# Mutating a minibinder against D-dopachrome decarboxylase

An arginine in a loop of mouse D-dopachrome decarboxylase offers a binder both a positive charge to pair with and a long side chain to lean against. Here an 83-residue helical minibinder approaches the surface around it. Every structure and outcome below is a computational prediction, and none comes from an assay.

Target: PFVELETNLPASRIPAGLENRLCAATATILDKPEDRVSVTIRPGMTLLMNKSTEPCAHLLVSSIGVVGTAEQNRTHSASFFKFLTEELSLDQDRIVIRFFPLEAWQIGKKGTVMTFL

Starting binder: SPEERERLRRQLQQMIAALKALYQRKERVQRERGEAERAGDRRRLRDAEDQIRQVRQQIRALQARIDAFAKEHGFPEADAVLW

Structure prediction before any mutation:
Amino acid sequence: PFVELETNLPASRIPAGLENRLCAATATILDKPEDRVSVTIRPGMTLLMNKSTEPCAHLLVSSIGVVGTAEQNRTHSASFFKFLTEELSLDQDRIVIRFFPLEAWQIGKKGTVMTFL
Amino acid sequence: SPEERERLRRQLQQMIAALKALYQRKERVQRERGEAERAGDRRRLRDAEDQIRQVRQQIRALQARIDAFAKEHGFPEADAVLW
Repeated sequence: PFVELETNLPASRIPAGLENRLCAATATILDKPEDRVSVTIRPGMTLLMNKSTEPCAHLLVSSIGVVGTAEQNRTHSASFFKFLTEELSLDQDRIVIRFFPLEAWQIGKKGTVMTFL
Repeated sequence: SPEERERLRRQLQQMIAALKALYQRKERVQRERGEAERAGDRRRLRDAEDQIRQVRQQIRALQARIDAFAKEHGFPEADAVLW
């Protein structure tokens, strides 16, 4: 899985070790191996949400086979919101999550795609 | 030998198919949990939550088996279900 956090919070307000805890949380939430989770954190972004620049965040979650239905994503969303509100002290109405199902042919690795590994 | 290699690949594909079936079962139980929650049916809700815990344990165990098997025998294609 790939998980990308974008926020207008400054880097100084990102809790130490968040990348490791987000990695572990993502593995648990998606039921995927932790060593197959890739984490990106982008603080200090320019973000406008509901016409406001108050603290907010976007989370992008991409994976094969586990983010393809509304019921799957409803469960994931509940868990990611709990994690993000607790870690970043953000109100839930200042967080938006986007889910992107991937197929093996959409992921490049070793100079090819996962379909042909 | 090429024959042993093909046998091992078939074994891997059987485990991968089983893992995909567990994800499908988890999705079905998640839908049942949602229905039970909306109906206010506490017994159905408890049963669905127990089934989710059980299927999650099965998923973790099978993922570990697939990952170990793929590393031992050199099958990087297992990444198509582990990512």

That arginine is the target's R36, and the binder's tail lies beside it, while the binder's first two helices meet the target around D31. Each trial mutates the template, meaning the best design so far, and is judged against it. Mutated residues always belong to the binder, and mutations carry forward only where stated.

## Trial 1: P76→M/E77→L

Q: In helix 3, P76 rests on target L117, which E77 only grazes. What do methionine and leucine bring?

A: The calculation disfavors them. L77 reaches target R36, but M76 leaves L117, and binder D79 loses its salt bridges, a plausible cost.

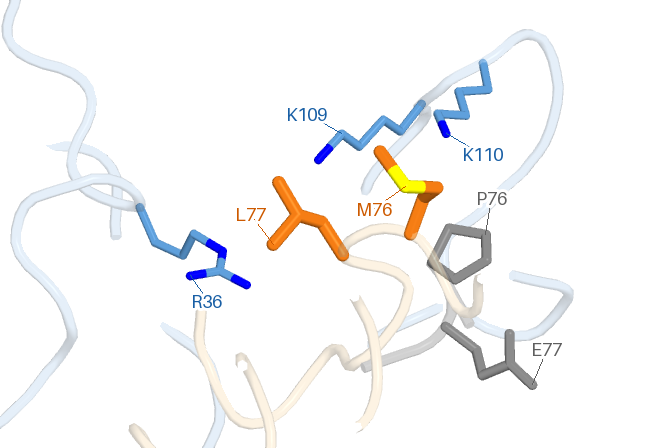
P76→M/E77→L near target R36 and K110, with old side chains gray, new ones orange and target residues blue. Only one of the repeated predictions is pictured each time, with dashes for its possible hydrogen bonds; the text follows the consensus of the predictions, so the two can differ.

## Trial 2: D79→L/W83→F

Q: D79 forms salt bridges with target R36 and K109, and the terminal W83 lies against target F2, R36 and M114. How do leucine and phenylalanine compare?

A: The calculation has no real preference. F83 preserves tryptophan's contacts while L79 gives up the bridges. New contacts from binder E77, A78 and A80 may compensate.

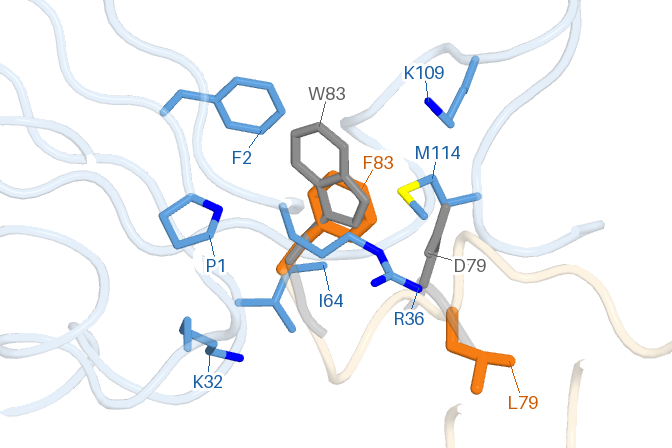
D79→L/W83→F beside target F2, R36 and M114.

## Trial 3: D79→E/L82→F

Q: Near D79's salt bridges, L82 sits against target P33 and R36. What if the acid lengthens and the leucine turns aromatic?

A: The pair is favored and becomes the template. Both positions keep their partners, so better reach or fuller packing may be responsible, though neither mutation is isolated.

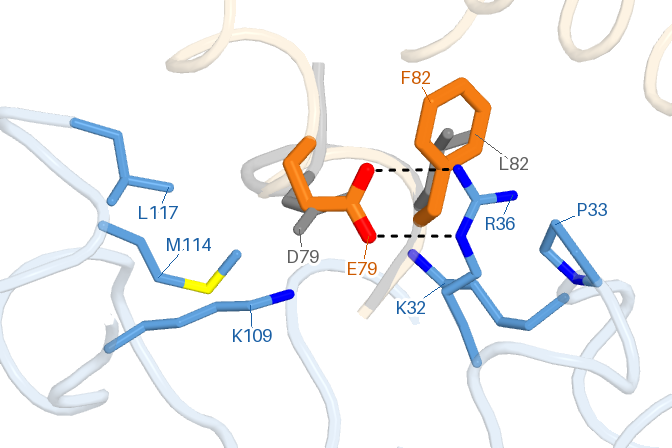
D79→E/L82→F with target P33, R36 and K109.

## Trial 4: I16→L/R56→K/D67→E

Q: I16 has no steady target contact. In helix 2, R56 pairs with target D31, and D67 with target R36. Do conservative swaps matter?

A: The calculation favors them, and all three carry forward. K56 and E67 retain those salt bridges and L16 stays off the interface, leaving no clear explanation in the contacts.

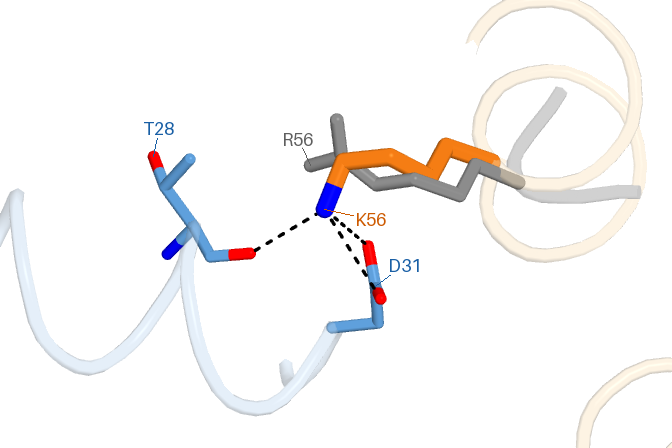
R56→K beside target T28 and D31.

## Trial 5: E27→S/E79→L/W83→F

Q: Helix 1's E27 hydrogen-bonds to target Q72, E79 bridges target R36 and K109, and W83 meets target F2. What happens with both acids removed and a smaller ring?

A: This version is disfavored. S27 loses the hydrogen bond, L79 loses the bridges, and F83 shifts from target R36 toward I107 and K109. The missing polar contacts may be the cause.

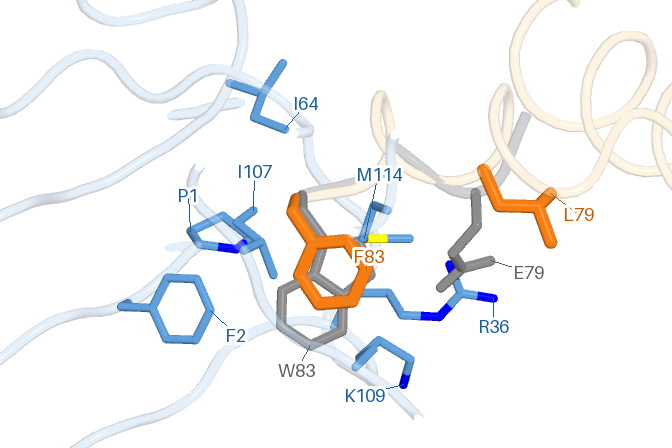
E79→L/W83→F near target R36, I107 and K109.

## Trial 6: P2→E/K26→L

Q: In helix 1, P2 makes no lasting target contact, while K26 pairs with target D31. How do glutamate and leucine fare?

A: They are slightly favored and join the template. E2 finds no partner and L26 merely brushes D31, so the contacts don't explain the small gain.

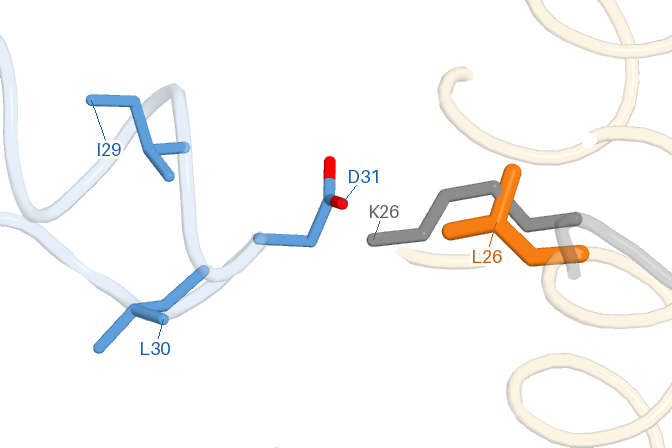
K26→L beside target I29, L30 and D31.

## Trial 7: E79→Q/V81→W

Q: E79 bridges target R36 and K109, and V81's backbone bonds to target K32. What about a neutral amide and a bulky ring?

A: The calculation strongly disfavors them. W81 adds packing against target I64 and G65, but Q79 manages only a hydrogen bond to R36. Lost charge, added bulk or both could be at work.

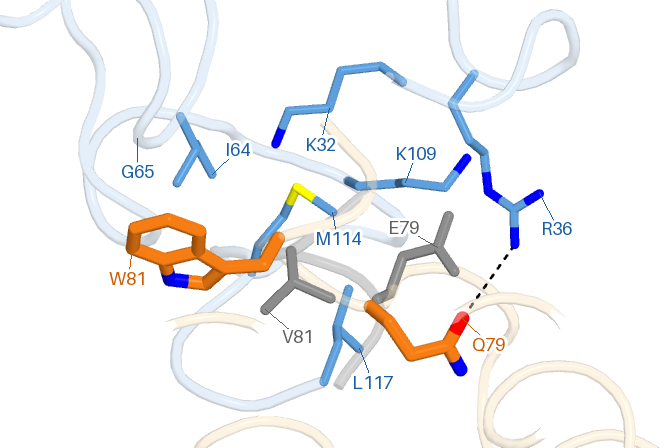
E79→Q/V81→W among target R36, I64 and G65.

## Trial 8: K56→H/Q63→W/W83→E

Q: K56 pairs with target D31, Q63 in helix 2 bonds to D31's backbone, and W83 lies against target F2 and M114. What follows from histidine, tryptophan and glutamate?

A: The design is heavily disfavored, and the binder cannot be placed reliably. A charge facing nonpolar side chains is one possible problem.

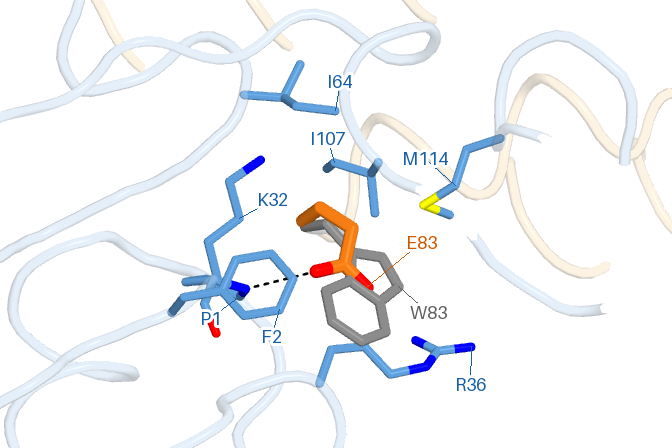
W83→E with target F2, R36 and M114.

## Trial 9: Y23→D/E79→Y/F82→W

Q: Y23 in helix 1 touches target V66 and bonds to D31's backbone, while E79 and F82 both engage target R36. Can the aromatic rings be redistributed?

A: This arrangement is disfavored by a wide margin. With no trustworthy structure for the complex, the loss cannot be traced to any one mutation.

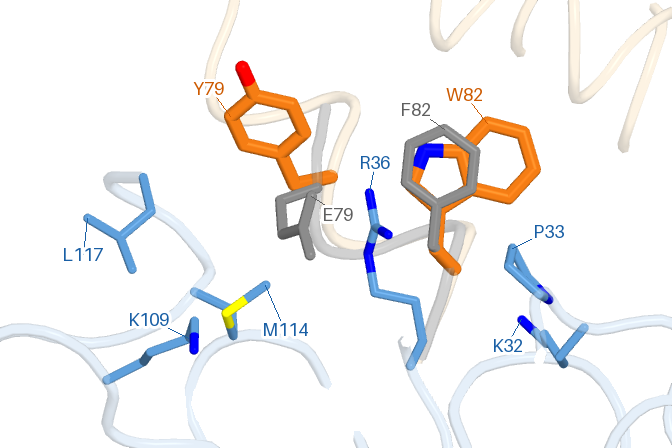
E79→Y/F82→W with target P33, R36 and K109.

## Trial 10: Q30→S/Q63→E

Q: Q30 in helix 1 leans on target T75, and Q63 contacts target P33 and D31's backbone. How do serine and glutamate do?

A: They are strongly disfavored, and both make only glancing contact. Glutamate cannot donate a hydrogen bond as glutamine does and may be repelled by D31, though the shorter S30 could contribute.

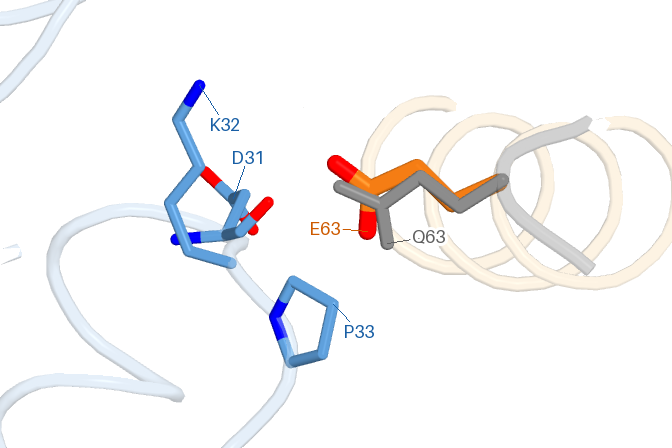
Q63→E beside target D31, K32 and P33.

## Trial 11: K56→Y/W83→Y

Q: K56 forms a salt bridge with target D31, and W83 nestles against target F2, R36 and M114. Does tyrosine suit these places?

A: The calculation sharply disfavors the combination. Y83 keeps its contacts and adds a hydrogen bond to target K109. Y56 touches D31 without pairing charges, making it the likelier cause.

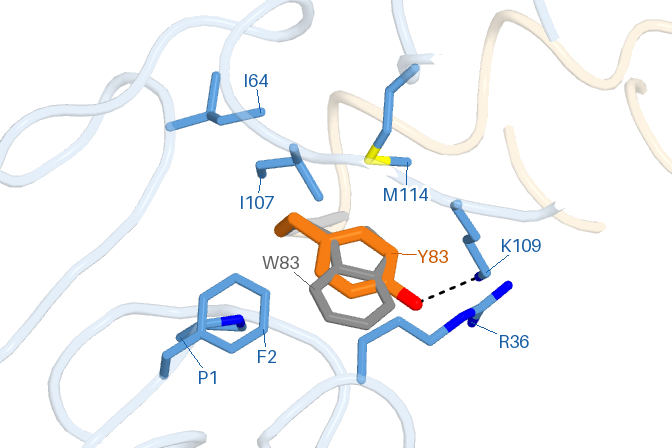
W83→Y near target F2, K109 and M114.

## Trial 12: P76→Y/V81→Q

Q: P76 rests on target L117, and V81 meets target K32 through its backbone. What do tyrosine and glutamine change?

A: The result is strongly disfavored, although both contacts survive. The interface offers no explanation, but proline or valine may help shape helix 3.

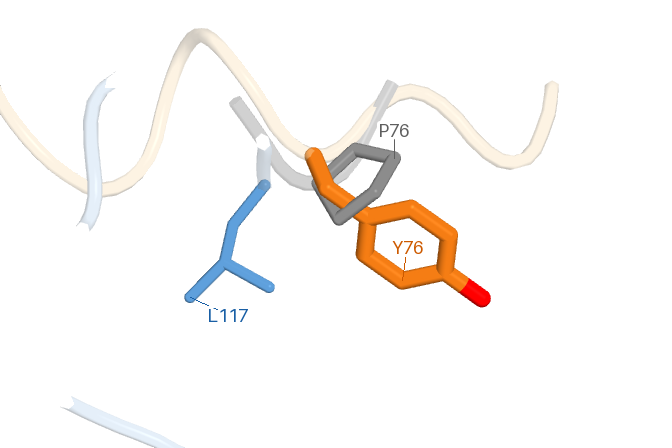
P76→Y beside target L117.

## Trial 13: Q63→N/E79→D

Q: Q63 reaches the backbone of target D31, and E79 reaches target R36 and K109. What if each is a carbon shorter?

A: Shortening is disfavored. N63 loses its hydrogen bond, and D79 keeps R36 but lets go of target K109 and L117. Reach seems to matter for at least one of them.

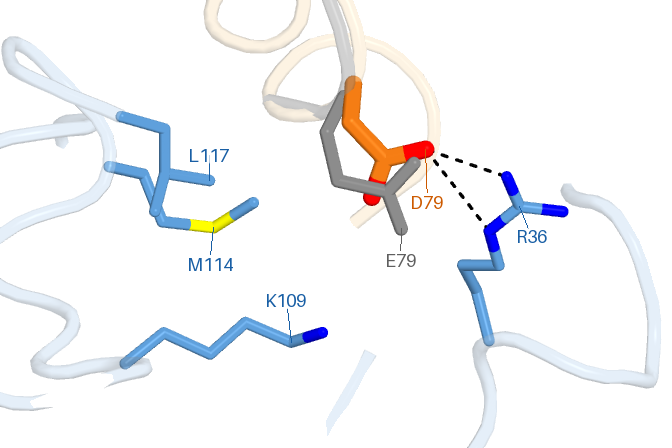
E79→D with target R36, K109 and L117.

## Trial 14: E27→T/E79→W

Q: E27 hydrogen-bonds to target T69 and lies along E71 and Q72, while E79 pairs with target R36 and K109. Can threonine and tryptophan stand in?

A: The calculation heavily disfavors them. T27 retains only Q72, and W79 just skims target M114. Losing both acids' polar contacts probably contributes.

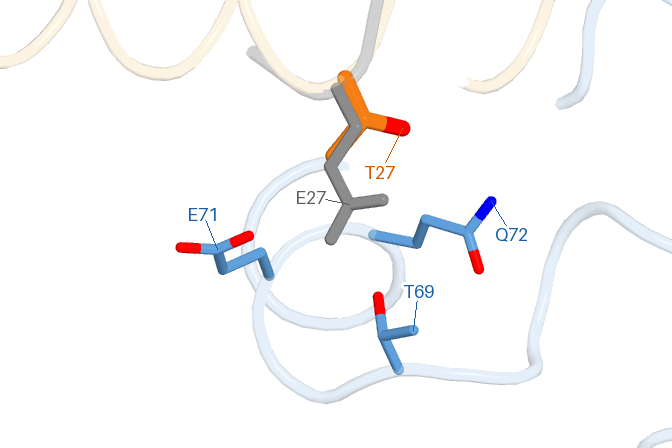
E27→T beside target T69, E71 and Q72.

## Trial 15: E27→H/V81→E/W83→S

Q: E27 bonds to target T69, V81's backbone bonds to target K32, and W83 covers target F2 and R36. How do histidine, glutamate and serine compare?

A: They are strongly disfavored. The tail's backbone bonds persist, but S83 leaves F2 and R36, and H27 leaves T69. Backbone bonding apparently cannot offset these side-chain changes.

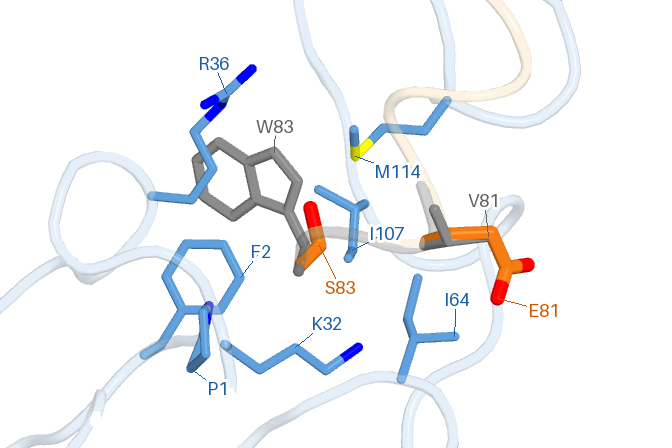
V81→E/W83→S near target F2, K32 and I64.

## Trial 16: Q30→Y/W83→F

Q: Q30 touches target T75, and W83 touches target F2, R36 and M114. What comes of adding one ring and shrinking another?

A: The calculation disfavors it. Both positions keep their partners, but binder E27 slips off target E71 and binder Q63 off target P33, perhaps reflecting a shifted fit.

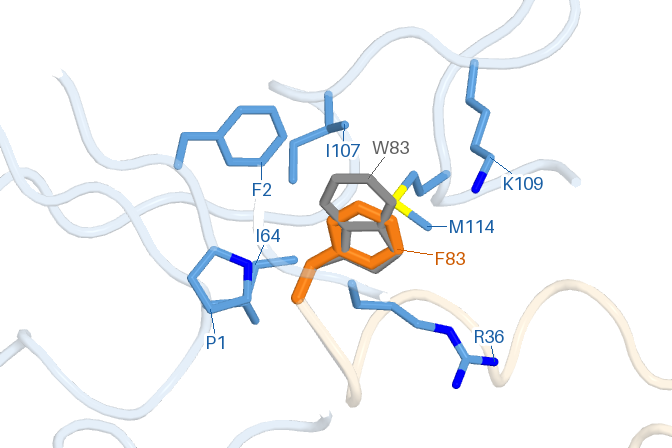
W83→F among target F2, R36 and M114.

## Trial 17: K56→R/E79→D/W83→Y

Q: K56 pairs with target D31, E79 pairs with target R36 and K109, and W83 meets target F2. What if each stays within its chemical family?

A: The design is neither favored nor disfavored, so the template stays. R56 holds D31, D79 holds R36, and Y83 hydrogen-bonds to K109. In hindsight, this points toward Y56 in trial 11 and N63 in trial 13 as the costly changes.

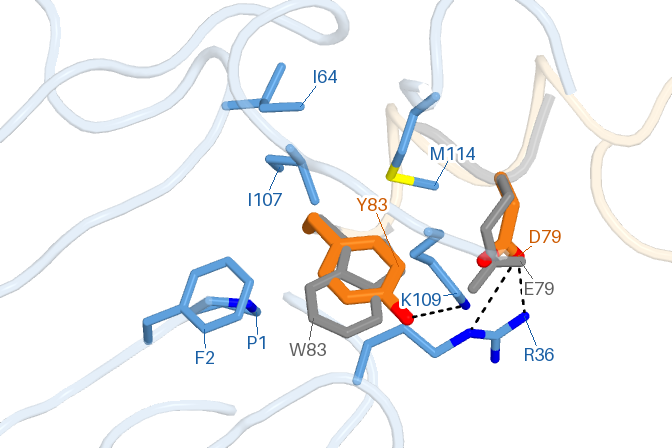
E79→D/W83→Y near target F2, R36 and K109.

## Trial 18: A80→W/F82→E/W83→D

Q: A80 and W83 contact target M114, while F82 lies on target P33 and R36. How does a tail with tryptophan earlier and acids at its tip fare?

A: It is strongly disfavored, and no dependable binding geometry emerges. Despite R36's charge, this patch probably needs nonpolar cover, although the bulk of W80 may also interfere.

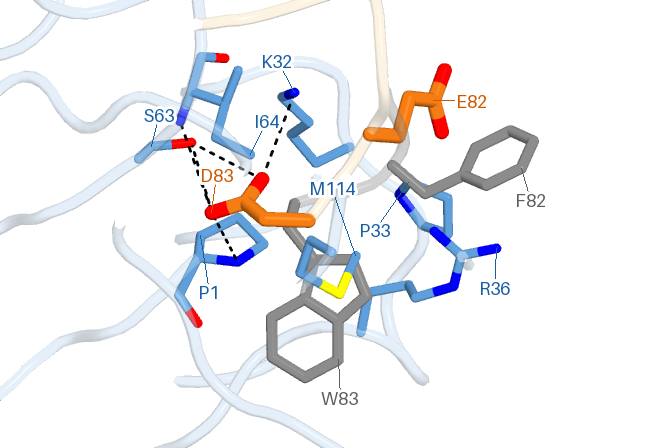
F82→E/W83→D with target P33, R36 and M114.

## The resulting design

The best design is the template from trial 6, carrying P2→E/I16→L/K26→L/R56→K/D67→E/D79→E/L82→F. The calculation strongly favors it over the start and places it on the target with confidence.

Final binder: SEEERERLRRQLQQMLAALKALYQRLERVQRERGEAERAGDRRRLRDAEDQIRQVKQQIRALQARIEAFAKEHGFPEAEAVFW

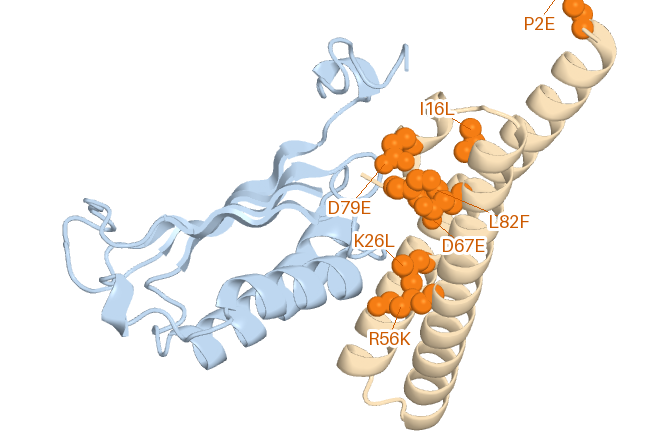
The final complex, with the target pale blue, the binder pale orange and side chains that differ from the start as orange spheres.

## What this target wants

Since every trial combines mutations, preferences at single positions are inferences. Around target R36, the predictions favor acids alongside aromatic rings. Binder E67 and E79 supply the charge, F82 covers target P33, and W83 meets target F2 and M114 while its backbone bonds to target S63 and I64. In some combinations, position 83 tolerates phenylalanine or tyrosine, and position 79 tolerates aspartate.

Around target D31, they favor lysine or arginine at binder position 56, with Y23 and Q63 hydrogen-bonding to the target backbone. The binder's salt bridge from position 26 appears dispensable. Farther along, binder E27 and Q30 provide polar side chains long enough to reach target T69 and T75.

The predictions weigh against small or acidic replacements for the terminal aromatics, a shorter or charged residue at 63, and replacing P76 or V81. Removing the acid at 79 breaks even once, on the starting design, and otherwise appears only in disfavored designs.